An aspartate near the end of a helix marks this site on a protein adenylyltransferase, and in the starting model three arginines from a nanobody converge on it. All structures here are computed, so every effect on binding is a prediction rather than a measurement.

Target sequence: MEMKDILKKHEKELKKGYRIKKIGIFGSYLRAEAKEDSDLDILVEFVRDTEIGLLKFVELENYLSDLLGVEVDLVEKSALKLRIGKHILKEVEYL

Starting nanobody: DVQLQASGGGSVQAGGSLRLSCVASQNVSSFDFVGWYRQVPGSQRERVALIGLVGIRYAGSVEGRFTISRDNAKNSIYLQMNNLKPEDSAVYYCRAYRGVDYWGQGTQVTVSS

Computed backbone of the complex, before any changes:
């Protein structure tokens, strides 16, 4: 079962619990290049004017890591730099 | 309701081994994730090992020495702890998650130098 399908089963709970507008996977897991120690790269966009805060953001990252049993590297869309962000936005597969 | 019963703790010399067990009142495969945590007095509970939906995570300090496993036939979660060190001394708690958290009562591990 692919990582995306597993996350999709939990999508409704995630969006409700954290005010998430969009959530997707990018990076090595998407390309089937992940190694045992690879982080799972997840891009998240929160509902407009959501002030998630650092503690809650880390909490979400830890929850996703626990749920899946892998290290999750959570990236907020609003924190992307223009050049690097364009590559991520072209690659990402949303749930 | 879900009940978790942890056991297997005890006292051991540094370099020794222990195997912790956690018996669940329901099939352990029904949980989204299960794991072992530990706590020393005055500190926050920390993740030691966890079986998630896709993979298994270990704390860096125990990687290569501890192995988490589960036995669906016995409704049990195990933590095999090898090459124990004094800093591994703590109360160990099993955790299971299915929409909410369930915790065992803990079992004490004491490692003397």
């Amino acid at each position: 079962m692919e990582m995306k399908d597993i996350l999709k089963k939990h999508e409704k709970e995630l969006k409700k619990g954290y005010r998430i507008k969009k959530i997707g996977i990018f990076g090595s897991y998407l390309r089937a290049e992940a190694k045992e120690d690879s982080d799972l790269d997840i891009l998240v966009e929160f509902v407009r004017d959501t002030e998630i805060g650092l503690l809650k953001f880390v909490e979400l990252e830890n929850y996703l890591s626990d749920l899946l049993g892998v290290e999750v590297d959570l990236v907020e869309k609003s924190a992307l730099k223009l050049r690097i962000g364009k590559h991520i936005l072209k690659e990402v597969e949303y749930l | 309701d879900v009940q978790l019963q942890a056991s297997g703790g005890g006292s051991v010399q540094a370099g020794g081994s222990l195997r912790l067990s956690c018996v669940a009142s329901q099939n352990v495969s029904s949980f989204d994730f299960v794991g072992w945590y530990r706590q020393v007095p005055g500190s926050q509970r920390e993740r030691v090992a966890l079986i998630g939906l896709v993979g298994i995570r270990y704390a860096g300090s125990v990687e290569g020495r501890f192995t988490i496993s589960r036995d669906n036939a016995k409704n049990s979660i195990y933590l095999q702890m090898n090459n124990l060190k004094p800093e591994d001394s703590a109360v160990y708690y099993c955790r299971a998650y299915r929409g909410v958290d369930y915790w065992g009562q803990g079992t004490q591990v004491t490692v003397s130098s």

Residues are numbered sequentially along each chain, without an antibody numbering scheme. Each mutant alters the nanobody and is compared with the template, the best design so far.

## Mutant 1

Q: What does G55Y do in CDR2?

A: It is predicted to bind far worse. Gly55 makes a backbone hydrogen bond to target Leu68, whereas the mutant has no reliable modeled placement. The ring may crowd this close backbone approach.

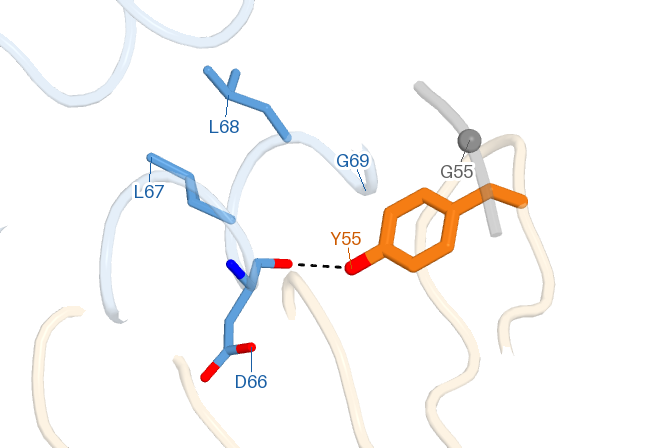
G55Y near target Leu68 and Gly69, with the old side chain gray, the new one orange and target residues blue. In every panel, a dashed line is a polar contact in that particular model; some don't hold up in repeat predictions, and the text doesn't count them.

## Mutant 2

Q: How does G52A, also in CDR2, fare?

A: The calculation strongly disfavors it. Gly52 only grazes target Asp66 through Gly69, yet adding a methyl group leaves no dependable docking. Glycine may be valuable here for the little room it takes.

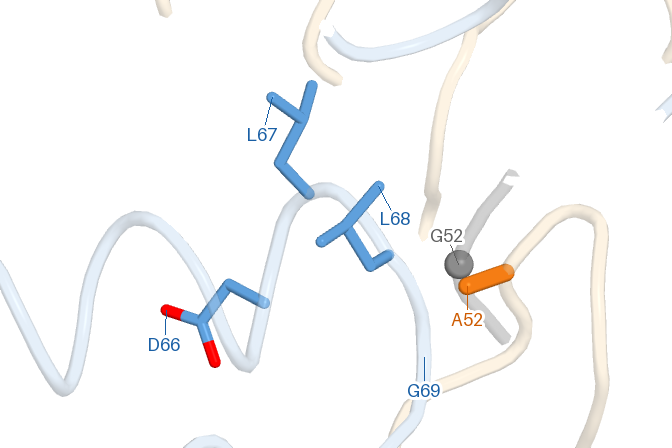
G52A beside target Asp66, Leu67, Leu68 and Gly69.

## Mutant 3

Q: What follows from R95T in CDR3?

A: It is expected to be a weaker binder. Arg95 forms a salt bridge with target Asp66, and the mutant's placement is uncertain. Short, neutral threonine cannot supply that charge pairing, which probably explains the loss.

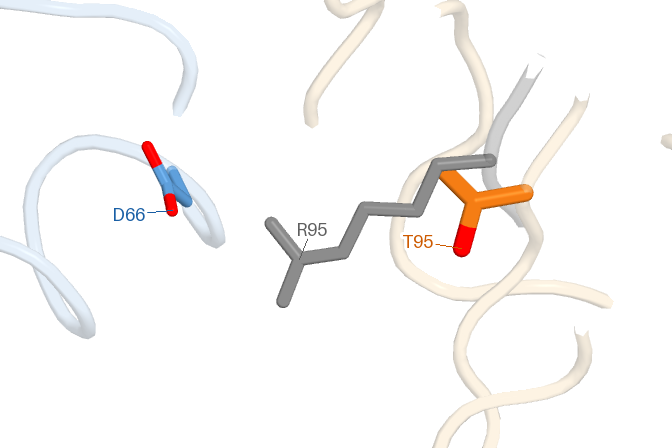
R95T with target Asp66.

## Mutant 4

Q: What is the effect of D32S in CDR1?

A: Predicted binding is essentially unchanged, and the template stays. Asp32 rests against target Leu67, while serine just brushes Leu67 and His10. The negative charge appears dispensable.

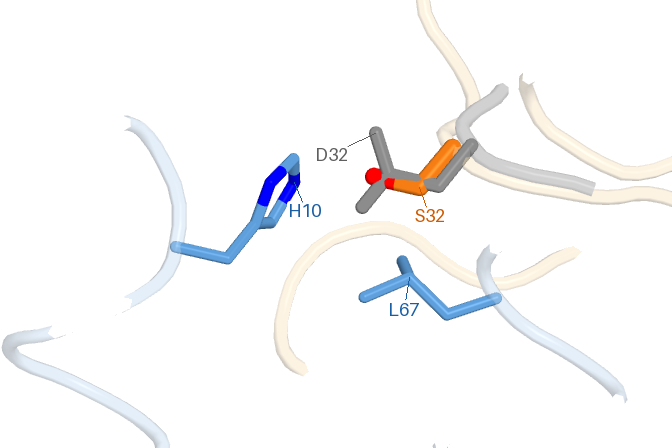
D32S near target His10 and Leu67.

## Mutant 5

Q: How does G52N compare with the template?

A: It is predicted to weaken binding greatly. Glycine's light contact with the target's helix end gives way to an unsettled complex. Asparagine can form hydrogen bonds, but apparently suits this spot no better than alanine.

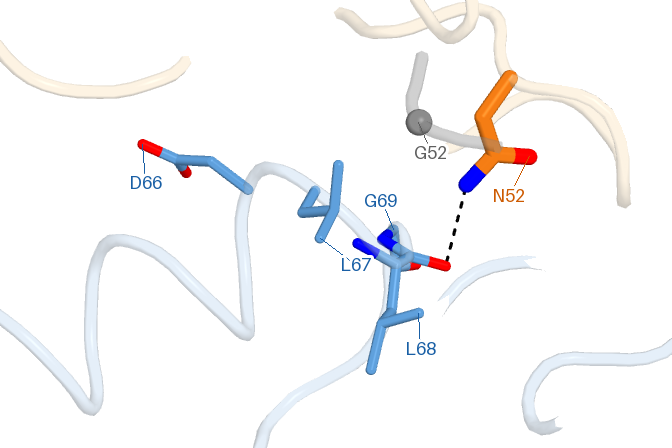
G52N alongside target Asp66 through Gly69.

## Mutant 6

Q: What happens with L50A in CDR2?

A: A much weaker binder is expected. Leu50 lies against target Asp66, and the alanine mutant cannot be positioned with confidence. Leucine may fill space beside the salt bridges, partly shielding them from water.

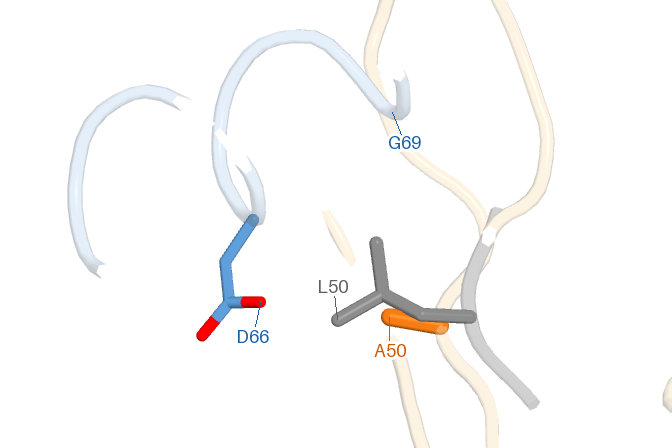
L50A near target Asp66 and Gly69.

## Mutant 7

Q: What does V54M change in CDR2?

A: Predicted binding becomes far worse. Val54 nestles against target Met3 and Leu68 and bonds to the Leu68 backbone, but methionine yields no trustworthy arrangement. Both are hydrophobic, so valine's compact, branched shape probably matters.

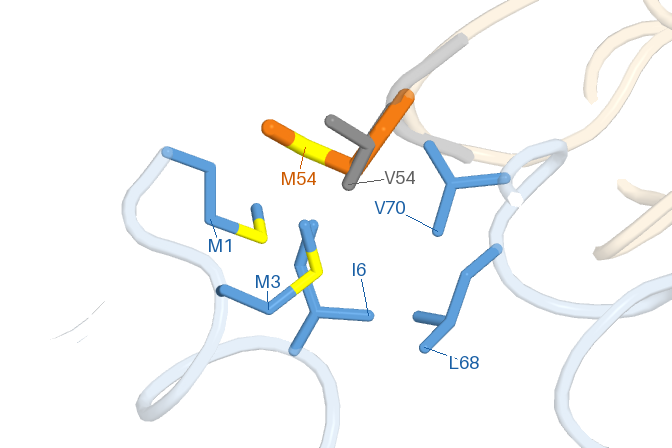
V54M among target Met1, Met3, Ile6, Leu68 and Val70.

## Mutant 8

Q: How is Y97L in CDR3 judged?

A: It is heavily disfavored by the calculation. Tyr97 leans on target Tyr63 and hydrogen-bonds to target Glu13, and the mutant docks unreliably. Leucine lacks both ring and hydroxyl, so this comparison cannot separate their roles.

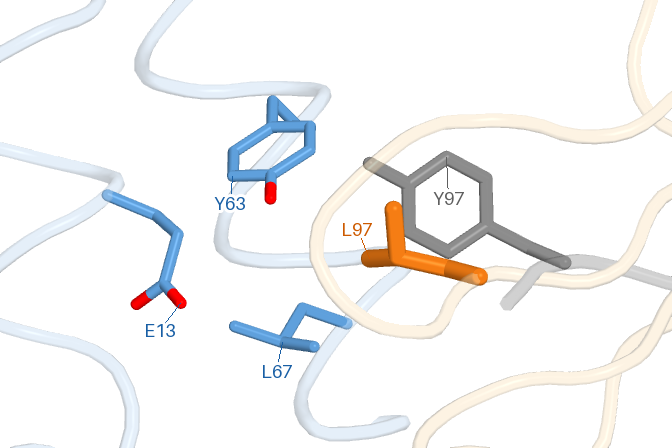
Y97L near target Glu13, Tyr63 and Leu67.

## Mutant 9

Q: What comes of D32G?

A: It is predicted to bind worse. Packing against target Leu67 dwindles to a faint touch, although nanobody Tyr97 gains a hydrogen bond to target Tyr63. Serine also made little contact, without a penalty, so added loop flexibility may be the cost.

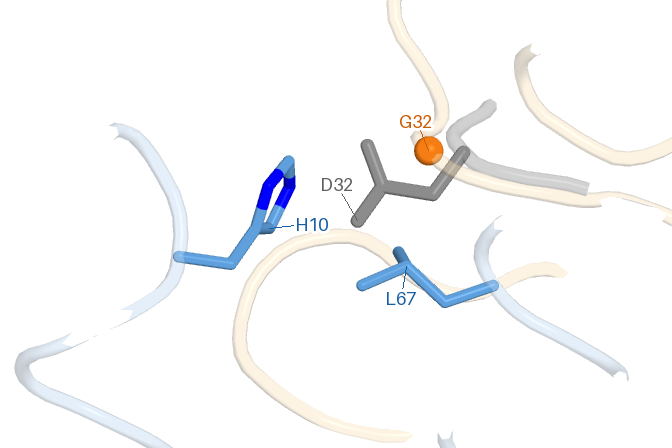
D32G beside target His10 and Leu67.

## Mutant 10

Q: How does G55L perform?

A: The calculation disfavors it by a wide margin. The template's backbone bond to target Leu68 is replaced by an uncertain placement. Leucine and tyrosine faring alike suggests a problem with bulk, or a backbone bend that needs glycine.

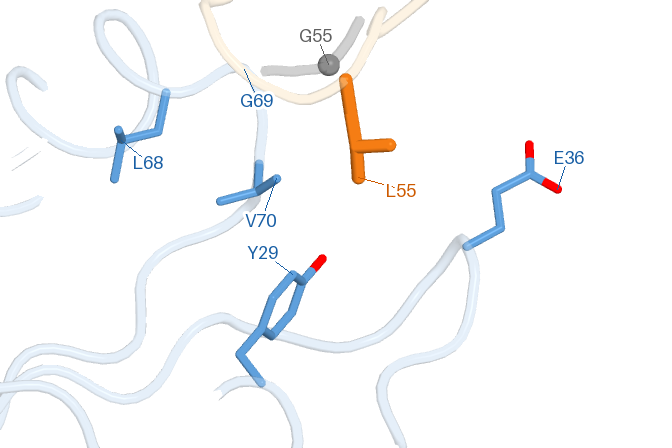
G55L with target Tyr29, Glu36, Leu68, Gly69 and Val70.

## Mutant 11

Q: What about G52T?

A: It is expected to be a far weaker binder. Where glycine skims target Asp66 through Gly69, threonine gives no credible docking. Its branch close to the backbone could hold the two chains apart.

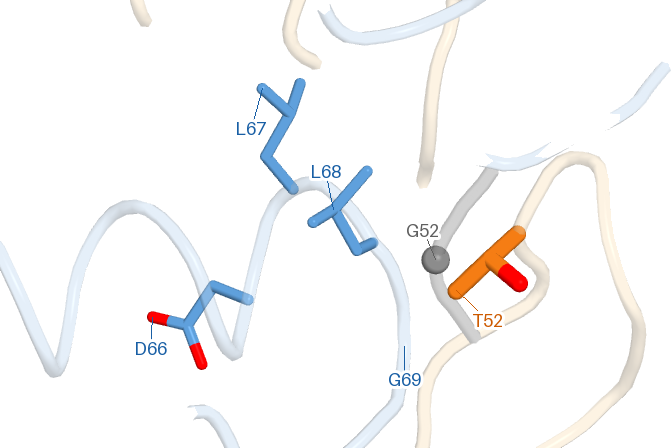
G52T next to target Asp66 through Gly69.

## Mutant 12

Q: What does D32W bring?

A: It is predicted to strengthen binding, and it becomes the template. Aspartate packed only against target Leu67, whereas tryptophan also covers His10 and Glu13. Nanobody Leu53 now meets target His10 too, while nanobody Tyr97 loses its hydrogen bond to Glu13. The broad indole ring plausibly buries enough helix surface to outweigh that loss.

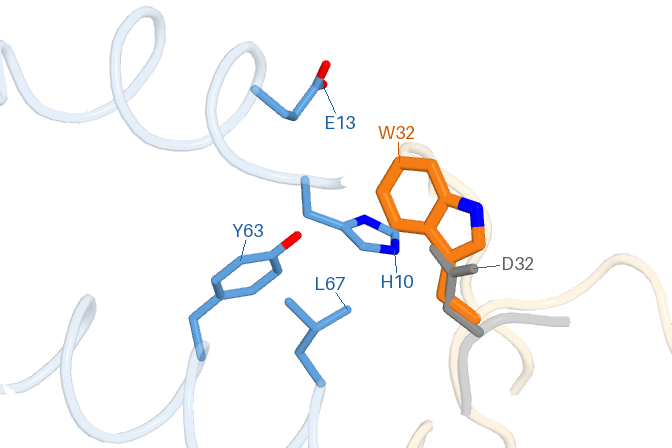
D32W with target His10, Glu13, Tyr63 and Leu67.

## Mutant 13

Q: With Trp32 in place, how does L50Y fare?

A: It is predicted to bind much worse. Leucine sits against target Asp66, but tyrosine leaves the complex poorly defined. Taken with the alanine mutant, this suggests a pocket suited to a medium-sized side chain.

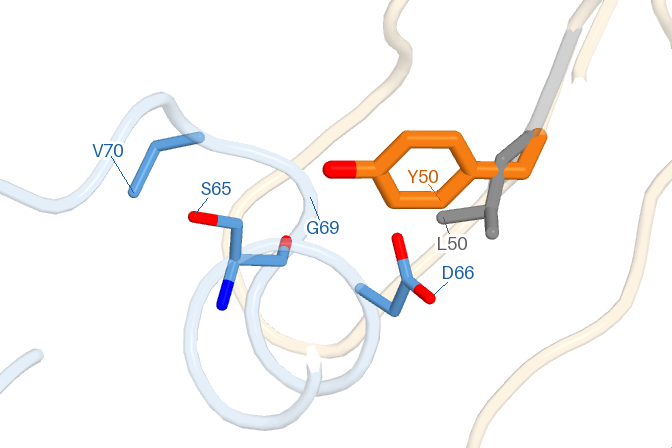
L50Y laid onto the template's pose, near target Ser65, Asp66, Gly69 and Val70.

## Mutant 14

Q: What is the result of L53Y in CDR2?

A: The calculation favors it, and the template now carries D32W+L53Y. Tyrosine keeps leucine's packing against target Ile6, His10 and Leu67, and its backbone bond to Leu67. It adds a hydrogen bond to His10 and restores a backbone bond to Leu68 seen in the starting design. A ring with a polar tip seems well matched to a hydrophobic patch edged by histidine.

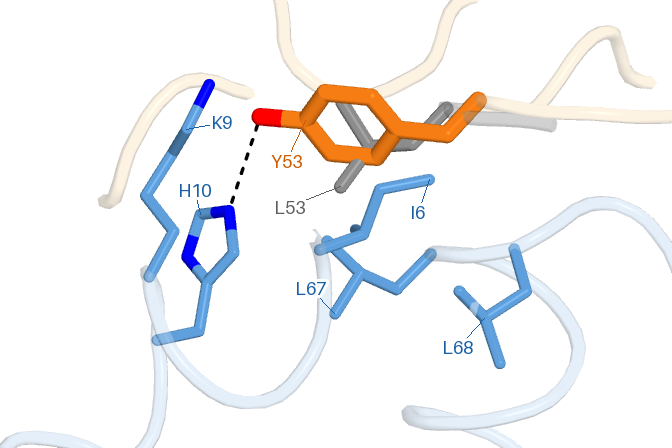
L53Y among target Ile6, Lys9, His10, Leu67 and Leu68.

## Mutant 15

Q: What does G52V do to this template?

A: It is predicted to weaken binding sharply. Glycine's glancing contact with the helix end is again exchanged for an unreliable placement. Polar and nonpolar replacements behave alike, pointing to tight space or a backbone shape that glycine allows.

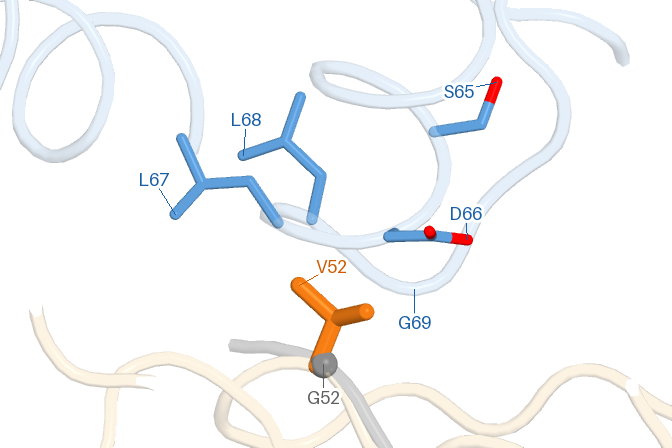
G52V laid onto the template's pose, beside target Ser65 through Gly69.

## Mutant 16

Q: How does Y53K compare?

A: A much weaker binder is expected, so Tyr53 stays. Lysine retains packing against target Ile6 and Leu67 and both backbone bonds, but loses the packing and hydrogen bond with His10. Nanobody Phe33 gains contact with target Tyr63, and nanobody Tyr97 bonds to target Glu13 again, without compensating. Lysine's charge may also sit poorly near target Lys9.

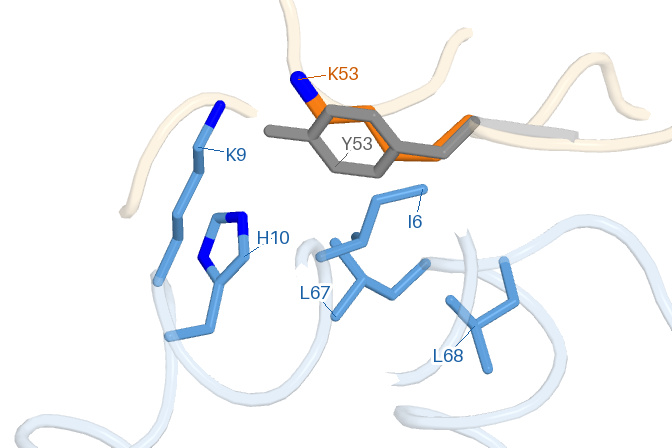
Y53K with target Ile6, Lys9, His10, Leu67 and Leu68.

## Mutant 17

Q: What does G55L do alongside D32W+L53Y?

A: As before, it is predicted to bind far worse. Gly55 still bonds to the backbone of target Leu68, and leucine still gives no dependable complex. The added aromatic contacts do not appear to relax the preference for glycine.

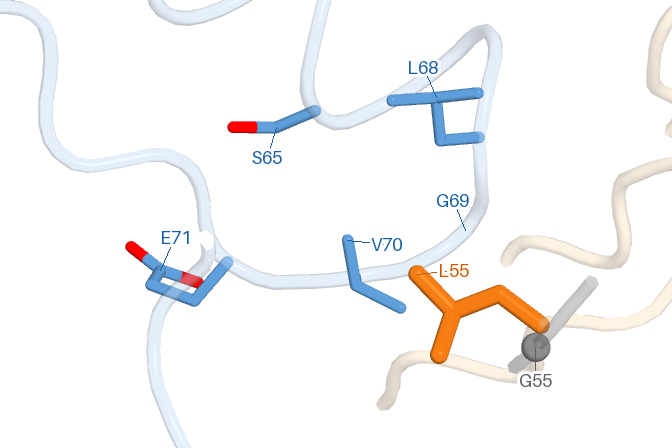
G55L laid onto the template's pose, near target Ser65, Leu68, Gly69, Val70 and Glu71.

## The resulting design

The best design overall is D32W+L53Y. It is predicted to bind far better than the starting nanobody, and its interface is modeled with moderate confidence.

Final nanobody: DVQLQASGGGSVQAGGSLRLSCVASQNVSSFWFVGWYRQVPGSQRERVALIGYVGIRYAGSVEGRFTISRDNAKNSIYLQMNNLKPEDSAVYYCRAYRGVDYWGQGTQVTVSS

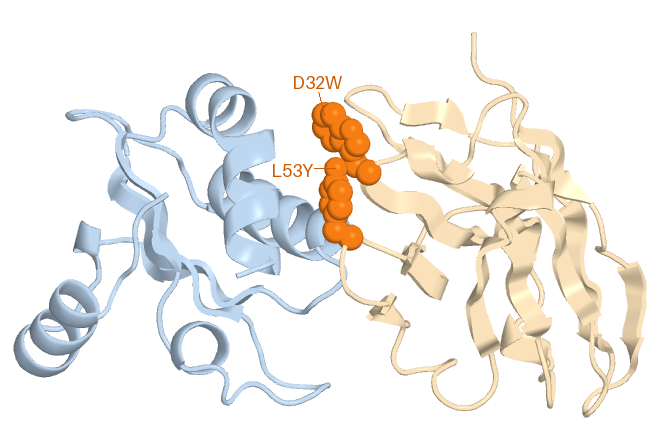
The whole final complex, with the target pale blue, the nanobody pale orange and the side chains that differ from the start as orange spheres.

## What the target wants

The predictions favor a close backbone fit around the target's helix end, where nanobody residues 53 to 56 hydrogen-bond to target Leu67, Leu68 and Gly69. They favor glycine at nanobody positions 52 and 55, where every replacement tried was heavily penalized.

Around target Asp66, the models favor a positive charge at nanobody position 95 and a medium-sized hydrophobic side chain at 50, namely leucine over alanine or tyrosine. Nanobody Arg57 also pairs with target Asp66 and Glu71, and Phe33 rests on Asp66 and Leu67, though neither was varied. The starting salt bridge from framework Arg47 is absent from the final model.

On the face formed by target Ile6, His10, Glu13 and Leu67, the calculation favors large aromatic side chains: tryptophan at nanobody position 32 and tyrosine at 53. It also prefers compact Val54 against target Met3 and Leu68, and Tyr97 against target Tyr63. Choices predicted to weaken binding include glycine at 32, lysine at 53, methionine at 54, threonine at 95 and leucine at 97.